Review of a 66-residue minibinder against the Bud6 N-terminal domain

The target is an Aip3p/Bud6 N-terminal domain-containing protein from Boletales, and the chain modelled here may be only one domain of it. Bud6 is best known from yeast, where it helps organise actin during polarised growth. The structures described below are computed models, and every effect on binding is likewise a calculated estimate, not a laboratory measurement.

Target sequence: MQSRSGYLYTNGVRQHSLGYRPDVAAAVQNLLVSTKQIQESLQRWGAHQASEDQVSDCYVQFGAQFNATVEAFTYYNIDTSDISQVPSRLRNVLEDCLGEDPSPQALAEYMPDVRQLLYDLLQGIRAKQAAWRTASGRSGSSTVSSDSY

The site was almost entirely helical. It combined a greasy strip (Val24, Val28, Leu32, Leu118, Leu122, Ile125), aromatic residues (Phe73, Tyr119, Trp132) and a basic edge (Lys36, Arg126, Arg133, Arg138). The binder was a small helical protein that met this surface mainly through its second helix, with help from the loop before it and the start of the third helix.

Starting design: SRKELKKEAKKLIKERGLEDMPPDLLAHAVSFLPDTDEGEDLMEEYGEEEFEEVLEEIVEEAKAAA

Here is the predicted structure of the unmutated complex.
Amino acid sequence: MQSRSGYLYTNGVRQHSLGYRPDVAAAVQNLLVSTKQIQESLQRWGAHQASEDQVSDCYVQFGAQFNATVEAFTYYNIDTSDISQVPSRLRNVLEDCLGEDPSPQALAEYMPDVRQLLYDLLQGIRAKQAAWRTASGRSGSSTVSSDSY
Amino acid sequence: SRKELKKEAKKLIKERGLEDMPPDLLAHAVSFLPDTDEGEDLMEEYGEEEFEEVLEEIVEEAKAAA
């Protein structure tokens, strides 16, 4: 007599491959929104329309979305070491900027550095997109795995 | 039509909150739209290469306007 309840135990043997795949697209989209919110909040800070705390809140949200994105890529064995320093470098730039009095001049001095870091981040993520698509078969090649049969 | 695809792609960019990104960041940001449900629908209807070309066109227009 085969144990039917033992079937449920064996389904948990590889938890990160349970068929509940991390949604990389959703994580990246949330991260993109957080990068926009940081830039907008910093622009408003420079115009005296937002506080340092509001910029800091946007950075915290960015950090959470960055971690979620890295975790999603890591489940698919995609190396993220090339982008791992972005949050700390961004924090340093933001802290330097917010240490100044709010002004258009302070903003003009630091916003290019913020944008360069965000550009490098998105470029690094974009470079990984082909690997994620190949690993998941999301680009309409999902029938490729059935070819082996 | 390509014209309708471009209209839908711009709508998707706006719905995703990407409309006001600097053009060089927008170029990278739009590369992730094919992985959304809406992007998959558009690629299925109009073709992946056509969608990709329209996205590049939108980014180039944003760069020229900036």

The first variant was Phe32Gln. Phe32, on the binder's second helix, lay against the target's Val28, Leu32, Ile125, Arg126 and Gln129. Of the two, the starting design was the predicted better binder, so it remained the baseline. The model did not settle on a placement for Gln32. A likely reason is that glutamine is polar and lacks the aromatic ring that had covered this largely greasy patch.

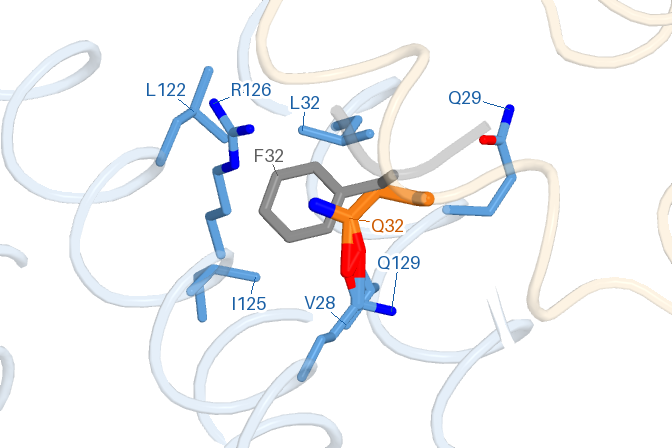
Phe32Gln on the binder, in orange over the old gray side chain, with the target's Val28, Gln29, Leu32, Leu122, Ile125, Arg126 and Gln129 in blue. The close-ups each come from a single predicted structure, whose polar contacts are dashed; only those that persist from model to model count as bonds in the text.

The next variant was Ser31Ile, one position earlier on the same helix. Ser31 touched the target's Arg126, and its backbone hydrogen-bonded to Gln129 and Arg133. For this variant, binding to the target was predicted to deteriorate, and the baseline stood. No reliable contacts could be read for Ile31. The old contacts do not explain the result, since isoleucine has the same backbone groups to offer.

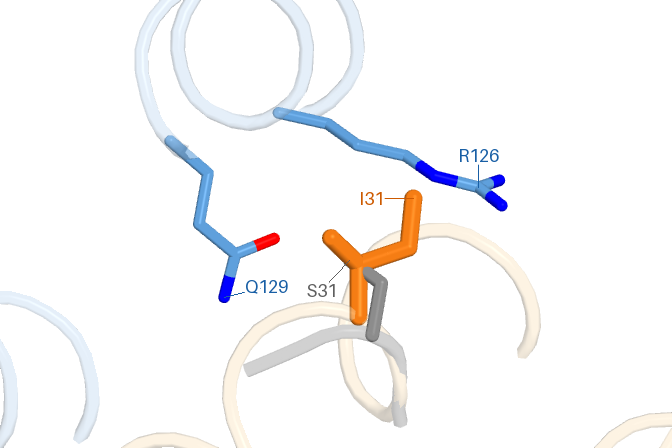
Ser31Ile laid onto the earlier design's pose, with the target's Arg126 and Gln129.

Asp20Glu/Glu40Tyr followed. Asp20, in the binder's loop, sat near the target's Glu40, a residue of like charge. The binder's own Glu40, on its third helix, formed a salt bridge with the target's Arg138. Think of this pair as a predicted downgrade to binding; it was not adopted. Neither new residue was placed with confidence. Tyrosine's bulk may have suited position 40 poorly, but the two substitutions were not separated.

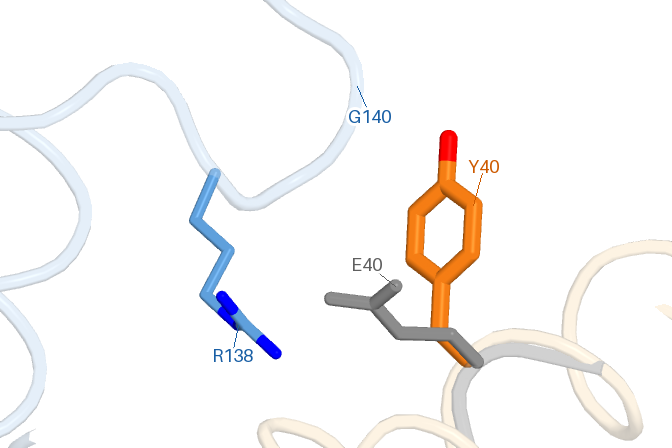
Glu40Tyr laid onto the earlier design's pose, with the target's Arg138 and Gly140.

Gly17Trp/Ala27Asp/Thr36Glu changed three sites. Gly17, in the loop, gave a backbone hydrogen bond to the target's Lys36. Ala27 only grazed Arg126, and Thr36 made slight contact with Gln29 and Arg138. In the model, the three together rendered the binder less sticky toward the target, so the baseline was kept. None of the new side chains had a dependable position. A large tryptophan in place of glycine may have disturbed the loop, though the trio hides each one's share.

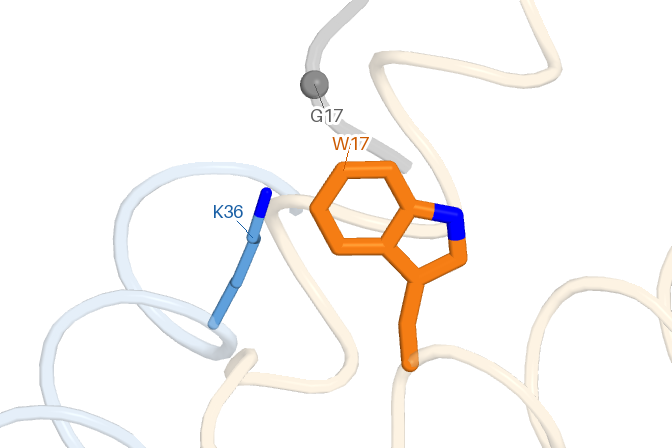
Gly17Trp laid onto the earlier design's pose, with the target's Lys36.

Gly17Val then tested the same loop position alone, with the same backbone hydrogen bond to the target's Lys36 at stake. The predicted outcome was a loss of binding, and the baseline did not change. Val17 could not be placed reliably either. Glycine is the most flexible residue, and this loop may need that freedom, which would fit both variants at this position.

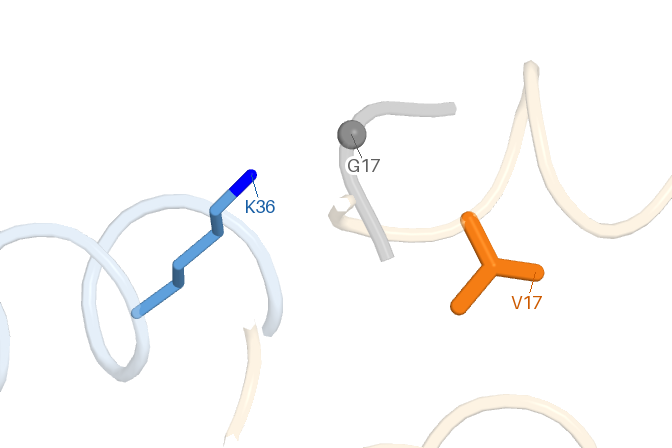
Gly17Val laid onto the earlier design's pose, with the target's Lys36.

His28Gly/Pro34Lys/Asp35Gln altered three points along the second helix. His28 hydrogen-bonded to the target's Tyr119 and lay against Tyr119, Leu122, Gln123 and Arg126. Pro34 touched Arg133 lightly. Asp35 hydrogen-bonded to Gln129, formed a salt bridge with Arg133 and made a backbone hydrogen bond to Arg138. Of the two, the baseline was the predicted better binder. The replacements had no trustworthy contacts. Glycine has no side chain with which to cover what His28 had covered, which may be part of the cause.

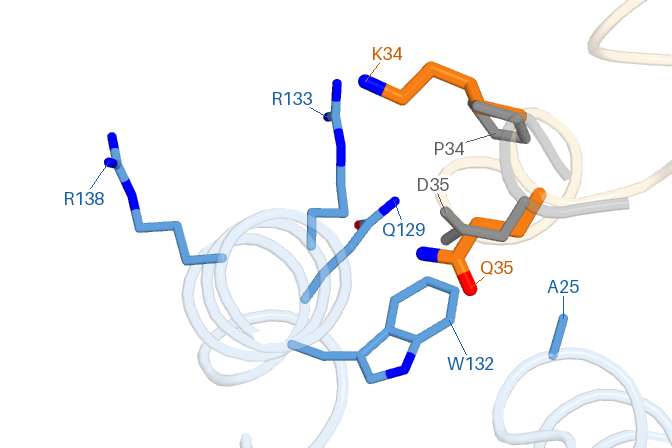
Asp35Gln and Pro34Lys, with the target's Ala25, Gln129, Trp132, Arg133 and Arg138.

Arg16Glu reversed a charge at the end of the binder's first helix, where Arg16 had only light contact with the target's Gln29 and Val33. For this variant, binding was predicted to deteriorate, and the baseline was retained. Glu16 had no clear placement. Such slight contacts do not account for the result.

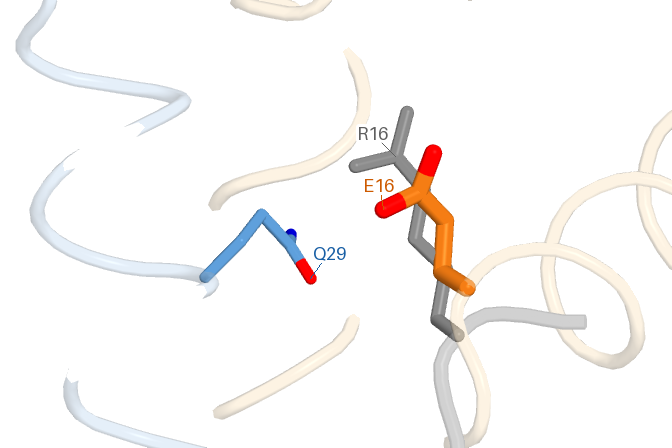
Arg16Glu, with the target's Gln29.

Leu18Asn/Leu25Thr/Ala27Phe came next. Leu18, in the loop, brushed the target's Leu32; Leu25, on the second helix, lay on Leu118, Tyr119 and Leu122; Ala27 grazed Arg126. Think of this trio as a predicted downgrade to binding, again leaving the baseline in place. The new contacts could not be read. Threonine is smaller and more polar than leucine, so it probably covered the greasy patch less well, but the three were tried only together.

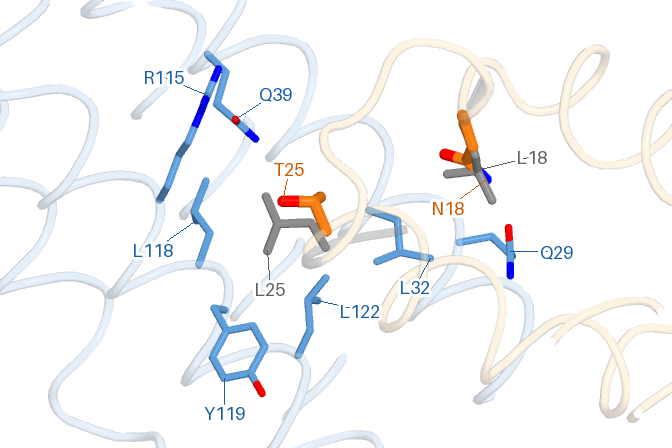
Leu25Thr and Leu18Asn laid onto the earlier design's pose, with the target's Gln29, Leu32, Gln39, Arg115, Leu118, Tyr119 and Leu122.

His28Ile returned to the middle of the second helix, where His28 had its hydrogen bond to the target's Tyr119 and its contacts with Tyr119, Leu122, Gln123 and Arg126. In the model, this substitution rendered the binder much stickier toward the target, and it became the new baseline. Ile28 kept all four packing contacts and gave up the hydrogen bond, while the binder's Phe32 now also reached Trp132. A greasy side chain probably suits this partly nonpolar pocket better than a polar ring.

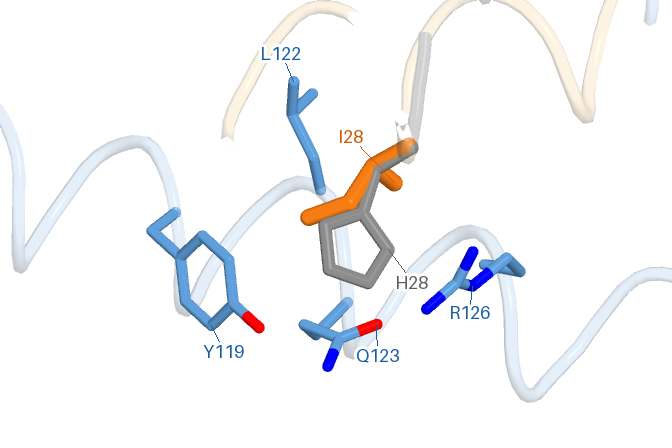
His28Ile, with the old binder laid onto the new pose and the target's Tyr119, Leu122, Gln123 and Arg126.

Ile28Tyr/Phe32His/Glu38Ile was built on that design. Ile28 held the contacts just described, Phe32 spanned the target's Val28, Leu32, Ile125, Arg126, Gln129 and Trp132, and Glu38 had no steady partner. The predicted outcome was a large loss of binding, so the baseline was unchanged. No confident contacts emerged. Histidine is more polar than phenylalanine and may have served the greasy patch poorly, as glutamine had, though its effect was not isolated.

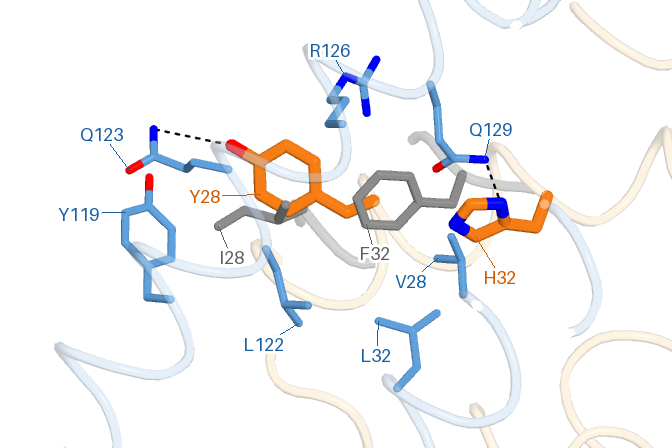
Phe32His and Ile28Tyr, with the target's Val28, Leu32, Tyr119, Leu122, Gln123, Arg126 and Gln129.

Glu15Asp/Ala27Glu/Ser31Asp added or shifted acidic groups. Glu15 had no steady contact, Ala27 grazed the target's Arg126, and Ser31 made a backbone hydrogen bond to Gln129. Of the two, the baseline was the predicted better binder. Yet Asp31 gained a salt bridge with Arg126 and an added backbone hydrogen bond to Arg133, while Glu27 still only grazed Arg126. The contacts therefore do not explain the drop.

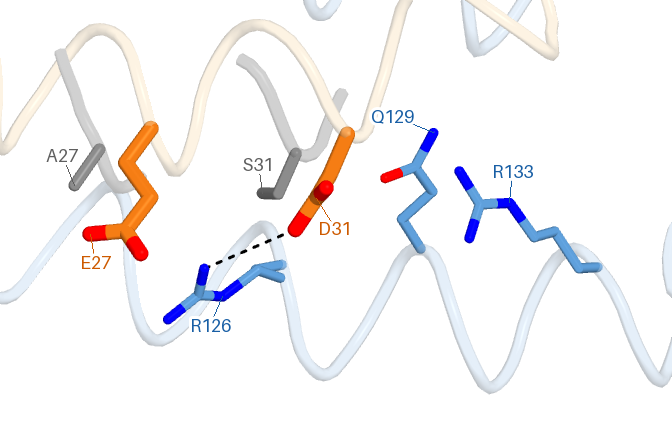
Ser31Asp and Ala27Glu, with the target's Arg126, Gln129 and Arg133.

Asp24Trp/Asp35Trp placed a large aromatic residue near each end of the second helix. Asp24 lay on the target's Tyr119. Asp35 hydrogen-bonded to Gln129, touched Trp132, bridged to Arg133 and made a backbone hydrogen bond to Arg138. For this variant, binding was predicted to improve, and it became the baseline. The binder shifted in its pose. Trp24 met Gln39, Arg115 and Leu118, and Trp35 spread over Val24, Val28, Phe73, Ile125, Arg126, Lys128, Gln129 and Trp132. Broad aromatic cover probably outweighed the lost salt bridge, but the pair cannot be divided.

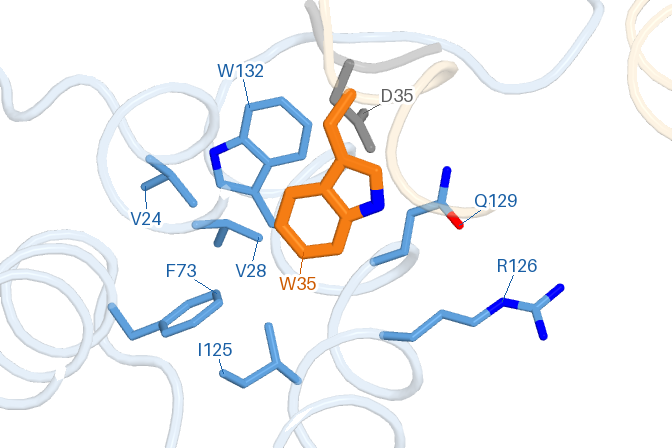
Asp35Trp, with the target's Val24, Val28, Phe73, Ile125, Arg126, Gln129 and Trp132.

Glu40Asn revisited the third helix, where the binder's Glu40 packed against the target's Arg138 and formed a salt bridge with it. Think of this substitution as a predicted upgrade to binding; it became the baseline. Asn40 stayed against Arg138 and gained a hydrogen bond to Arg133, and Trp35 gained one to Gln129. A compact, uncharged polar group may be enough here.

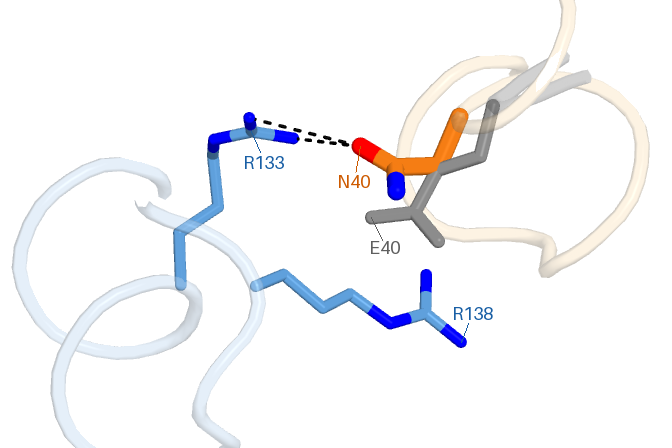
Glu40Asn, with the target's Arg133 and Arg138.

Arg16Gln was then tried alone. In the new pose, Arg16 made a backbone hydrogen bond to the target's Gln29. In the model, the substitution rendered the binder less sticky toward the target, and the baseline held. Gln16 kept that bond, but two contacts with Lys36 disappeared, a backbone hydrogen bond from Asp20 and packing from Pro22. Their loss may have contributed.

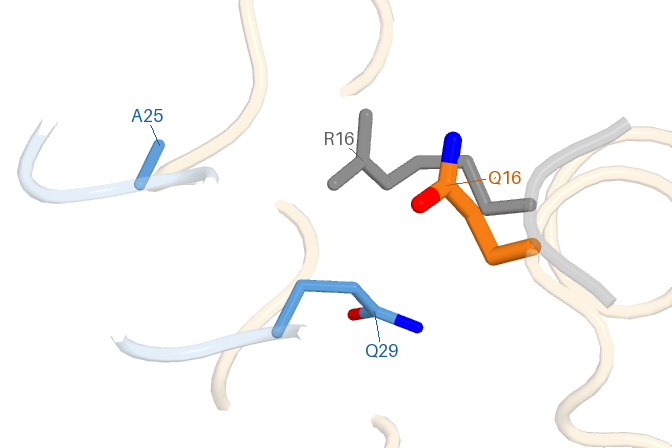
Arg16Gln, with the target's Ala25 and Gln29.

Arg16Gln/Met21Phe paired the same change with one in the loop, where Met21 rested on the target's Leu32. The predicted outcome was a loss of binding, and the baseline remained. Phe21 reached Leu32, Val33 and Lys36, but the Asp20 and Pro22 contacts with Lys36 were again missing. Arg16Gln alone had also scored as a loss, so the phenylalanine cannot be judged separately.

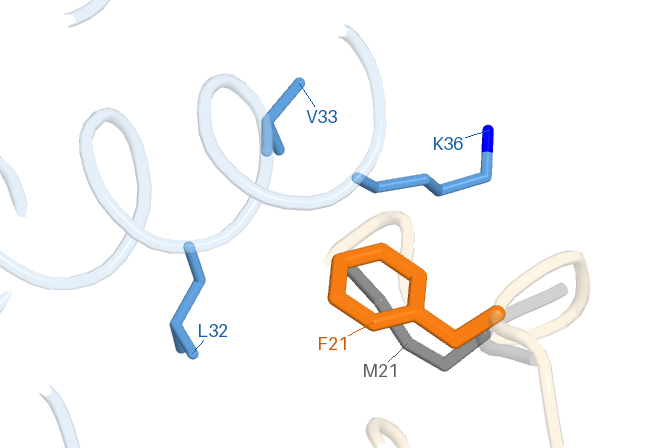
Met21Phe, with the target's Leu32, Val33 and Lys36.

Leu18Arg/Met21Tyr/Glu52Gln changed two loop residues and one on the fourth helix. Leu18 brushed the target's Gln29 and Leu32, Met21 rested on Leu32, and Glu52 grazed Arg126. Of the two, the baseline was the predicted better binder. Arg18 hydrogen-bonded to Gln29 and packed on Leu32, and Tyr21 touched Leu32 and Lys36, while Pro22 lost Lys36. These mostly richer contacts do not explain the decline.

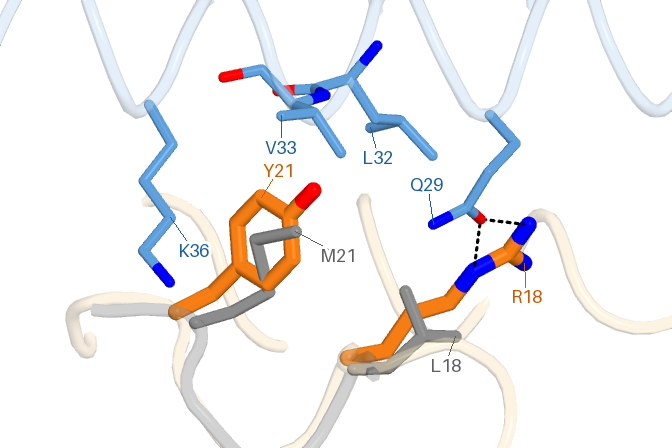
Met21Tyr and Leu18Arg, with the target's Gln29, Leu32, Val33 and Lys36.

Leu25Met/Met43Ile/Glu44Gln followed. Leu25 lay on the target's Lys36, Met43 grazed Arg133, and Glu44 was lightly in touch with Arg133 and Arg138. For this variant, binding was predicted to deteriorate sharply, and the baseline was kept. Met25 touched Thr35 and Lys36, but Ile43 and Gln44 had no steady contact. Removing Glu44's negative charge near two arginines may have hurt, although the trio was not separated.

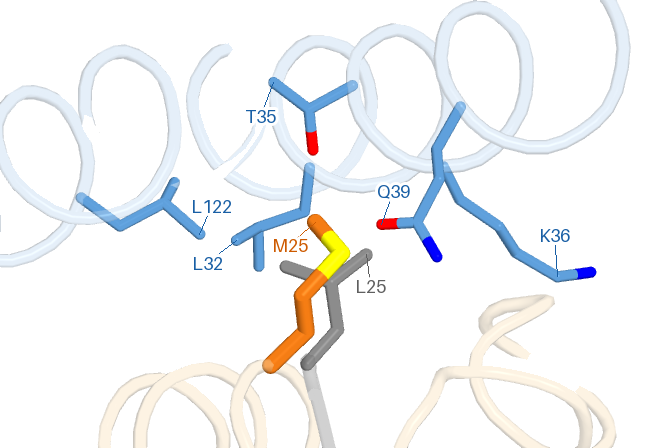
Leu25Met, with the target's Leu32, Thr35, Lys36, Gln39 and Leu122.

Ala29Ser was a small change on the second helix, where Ala29 packed on the target's Leu32. Think of it as a neutral edit for predicted binding; the baseline was not replaced. Ser29 still packed on Leu32, and the two residues are close in size, which probably explains the small effect.

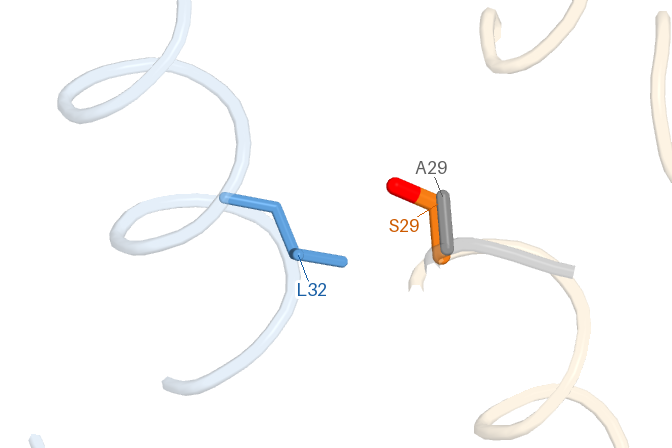
Ala29Ser, with the target's Leu32.

Arg16Gln/Ala29Ser/Ser31Pro combined two familiar substitutions with a new one. Arg16 made its backbone hydrogen bond to the target's Gln29, Ala29 packed on Leu32, and Ser31 hydrogen-bonded to Arg126. In the model, the trio rendered the binder stickier toward the target, and it became the baseline. Gln16 now packed on Gln29, Ser29 stayed on Leu32, and Pro31 lay against Arg126. Gly17 also regained its backbone hydrogen bond to Lys36. Because Arg16Gln alone had lowered the prediction and Ala29Ser had barely moved it, Ser31Pro is a plausible contributor, but it was never tested alone.

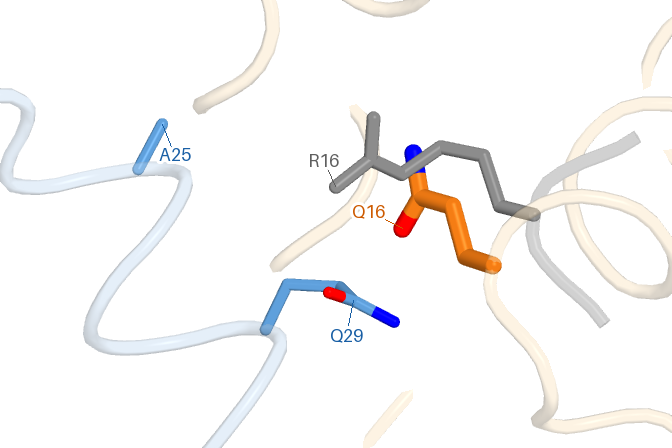
Arg16Gln, with the target's Ala25 and Gln29.

That last variant was the overall best, and its predicted binding was far better than the starting design's.

Final design: SRKELKKEAKKLIKEQGLEDMPPWLLAISVPFLPWTDEGNDLMEEYGEEEFEEVLEEIVEEAKAAA

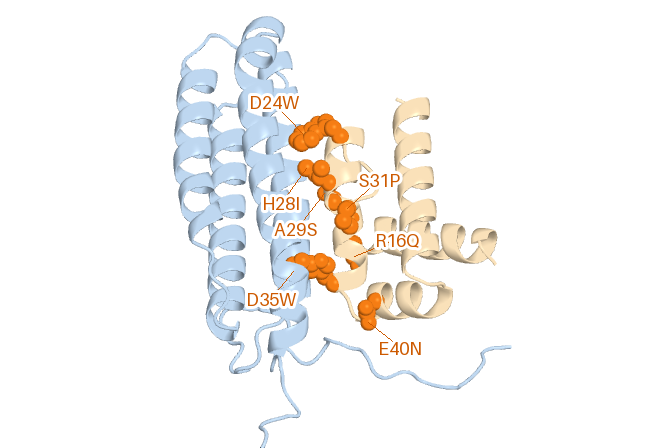
The whole final complex, target pale blue and binder pale orange, with side chains that differ from the start shown as orange spheres.

The predictions favor a binder whose second helix presents a broad, greasy face to this target. Position 28 is the clearest case: isoleucine alone brought a large predicted gain against Tyr119 and Leu122. Position 32 should stay a large, nonpolar aromatic, since phenylalanine spans Val28, Leu32, Leu122, Ile125 and Arg126, and the polar glutamine was predicted to be worse. Tryptophans at 24 and 35 are favored as a pair, with Trp35 covering the groove between Val24, Phe73 and Trp132; their separate worth is unknown. Leucine at 25 is the safer choice, though threonine and methionine were tried there only in company.

Around that core, the loop favors glycine at 17, near Lys36, and gave no support for larger or polar replacements at 18 and 21, with the same caution about combined edits. Position 29 should remain small. At the basic edge, Asp37 keeps a salt bridge with Arg138, and asparagine is favored over glutamate at 40. More charge is not automatically better: aspartate at 31 gained a salt bridge in a variant predicted to be worse. Proline at 31 and glutamine at 16 are favored only in the final combination, so testing Ser31Pro alone would be a useful next step.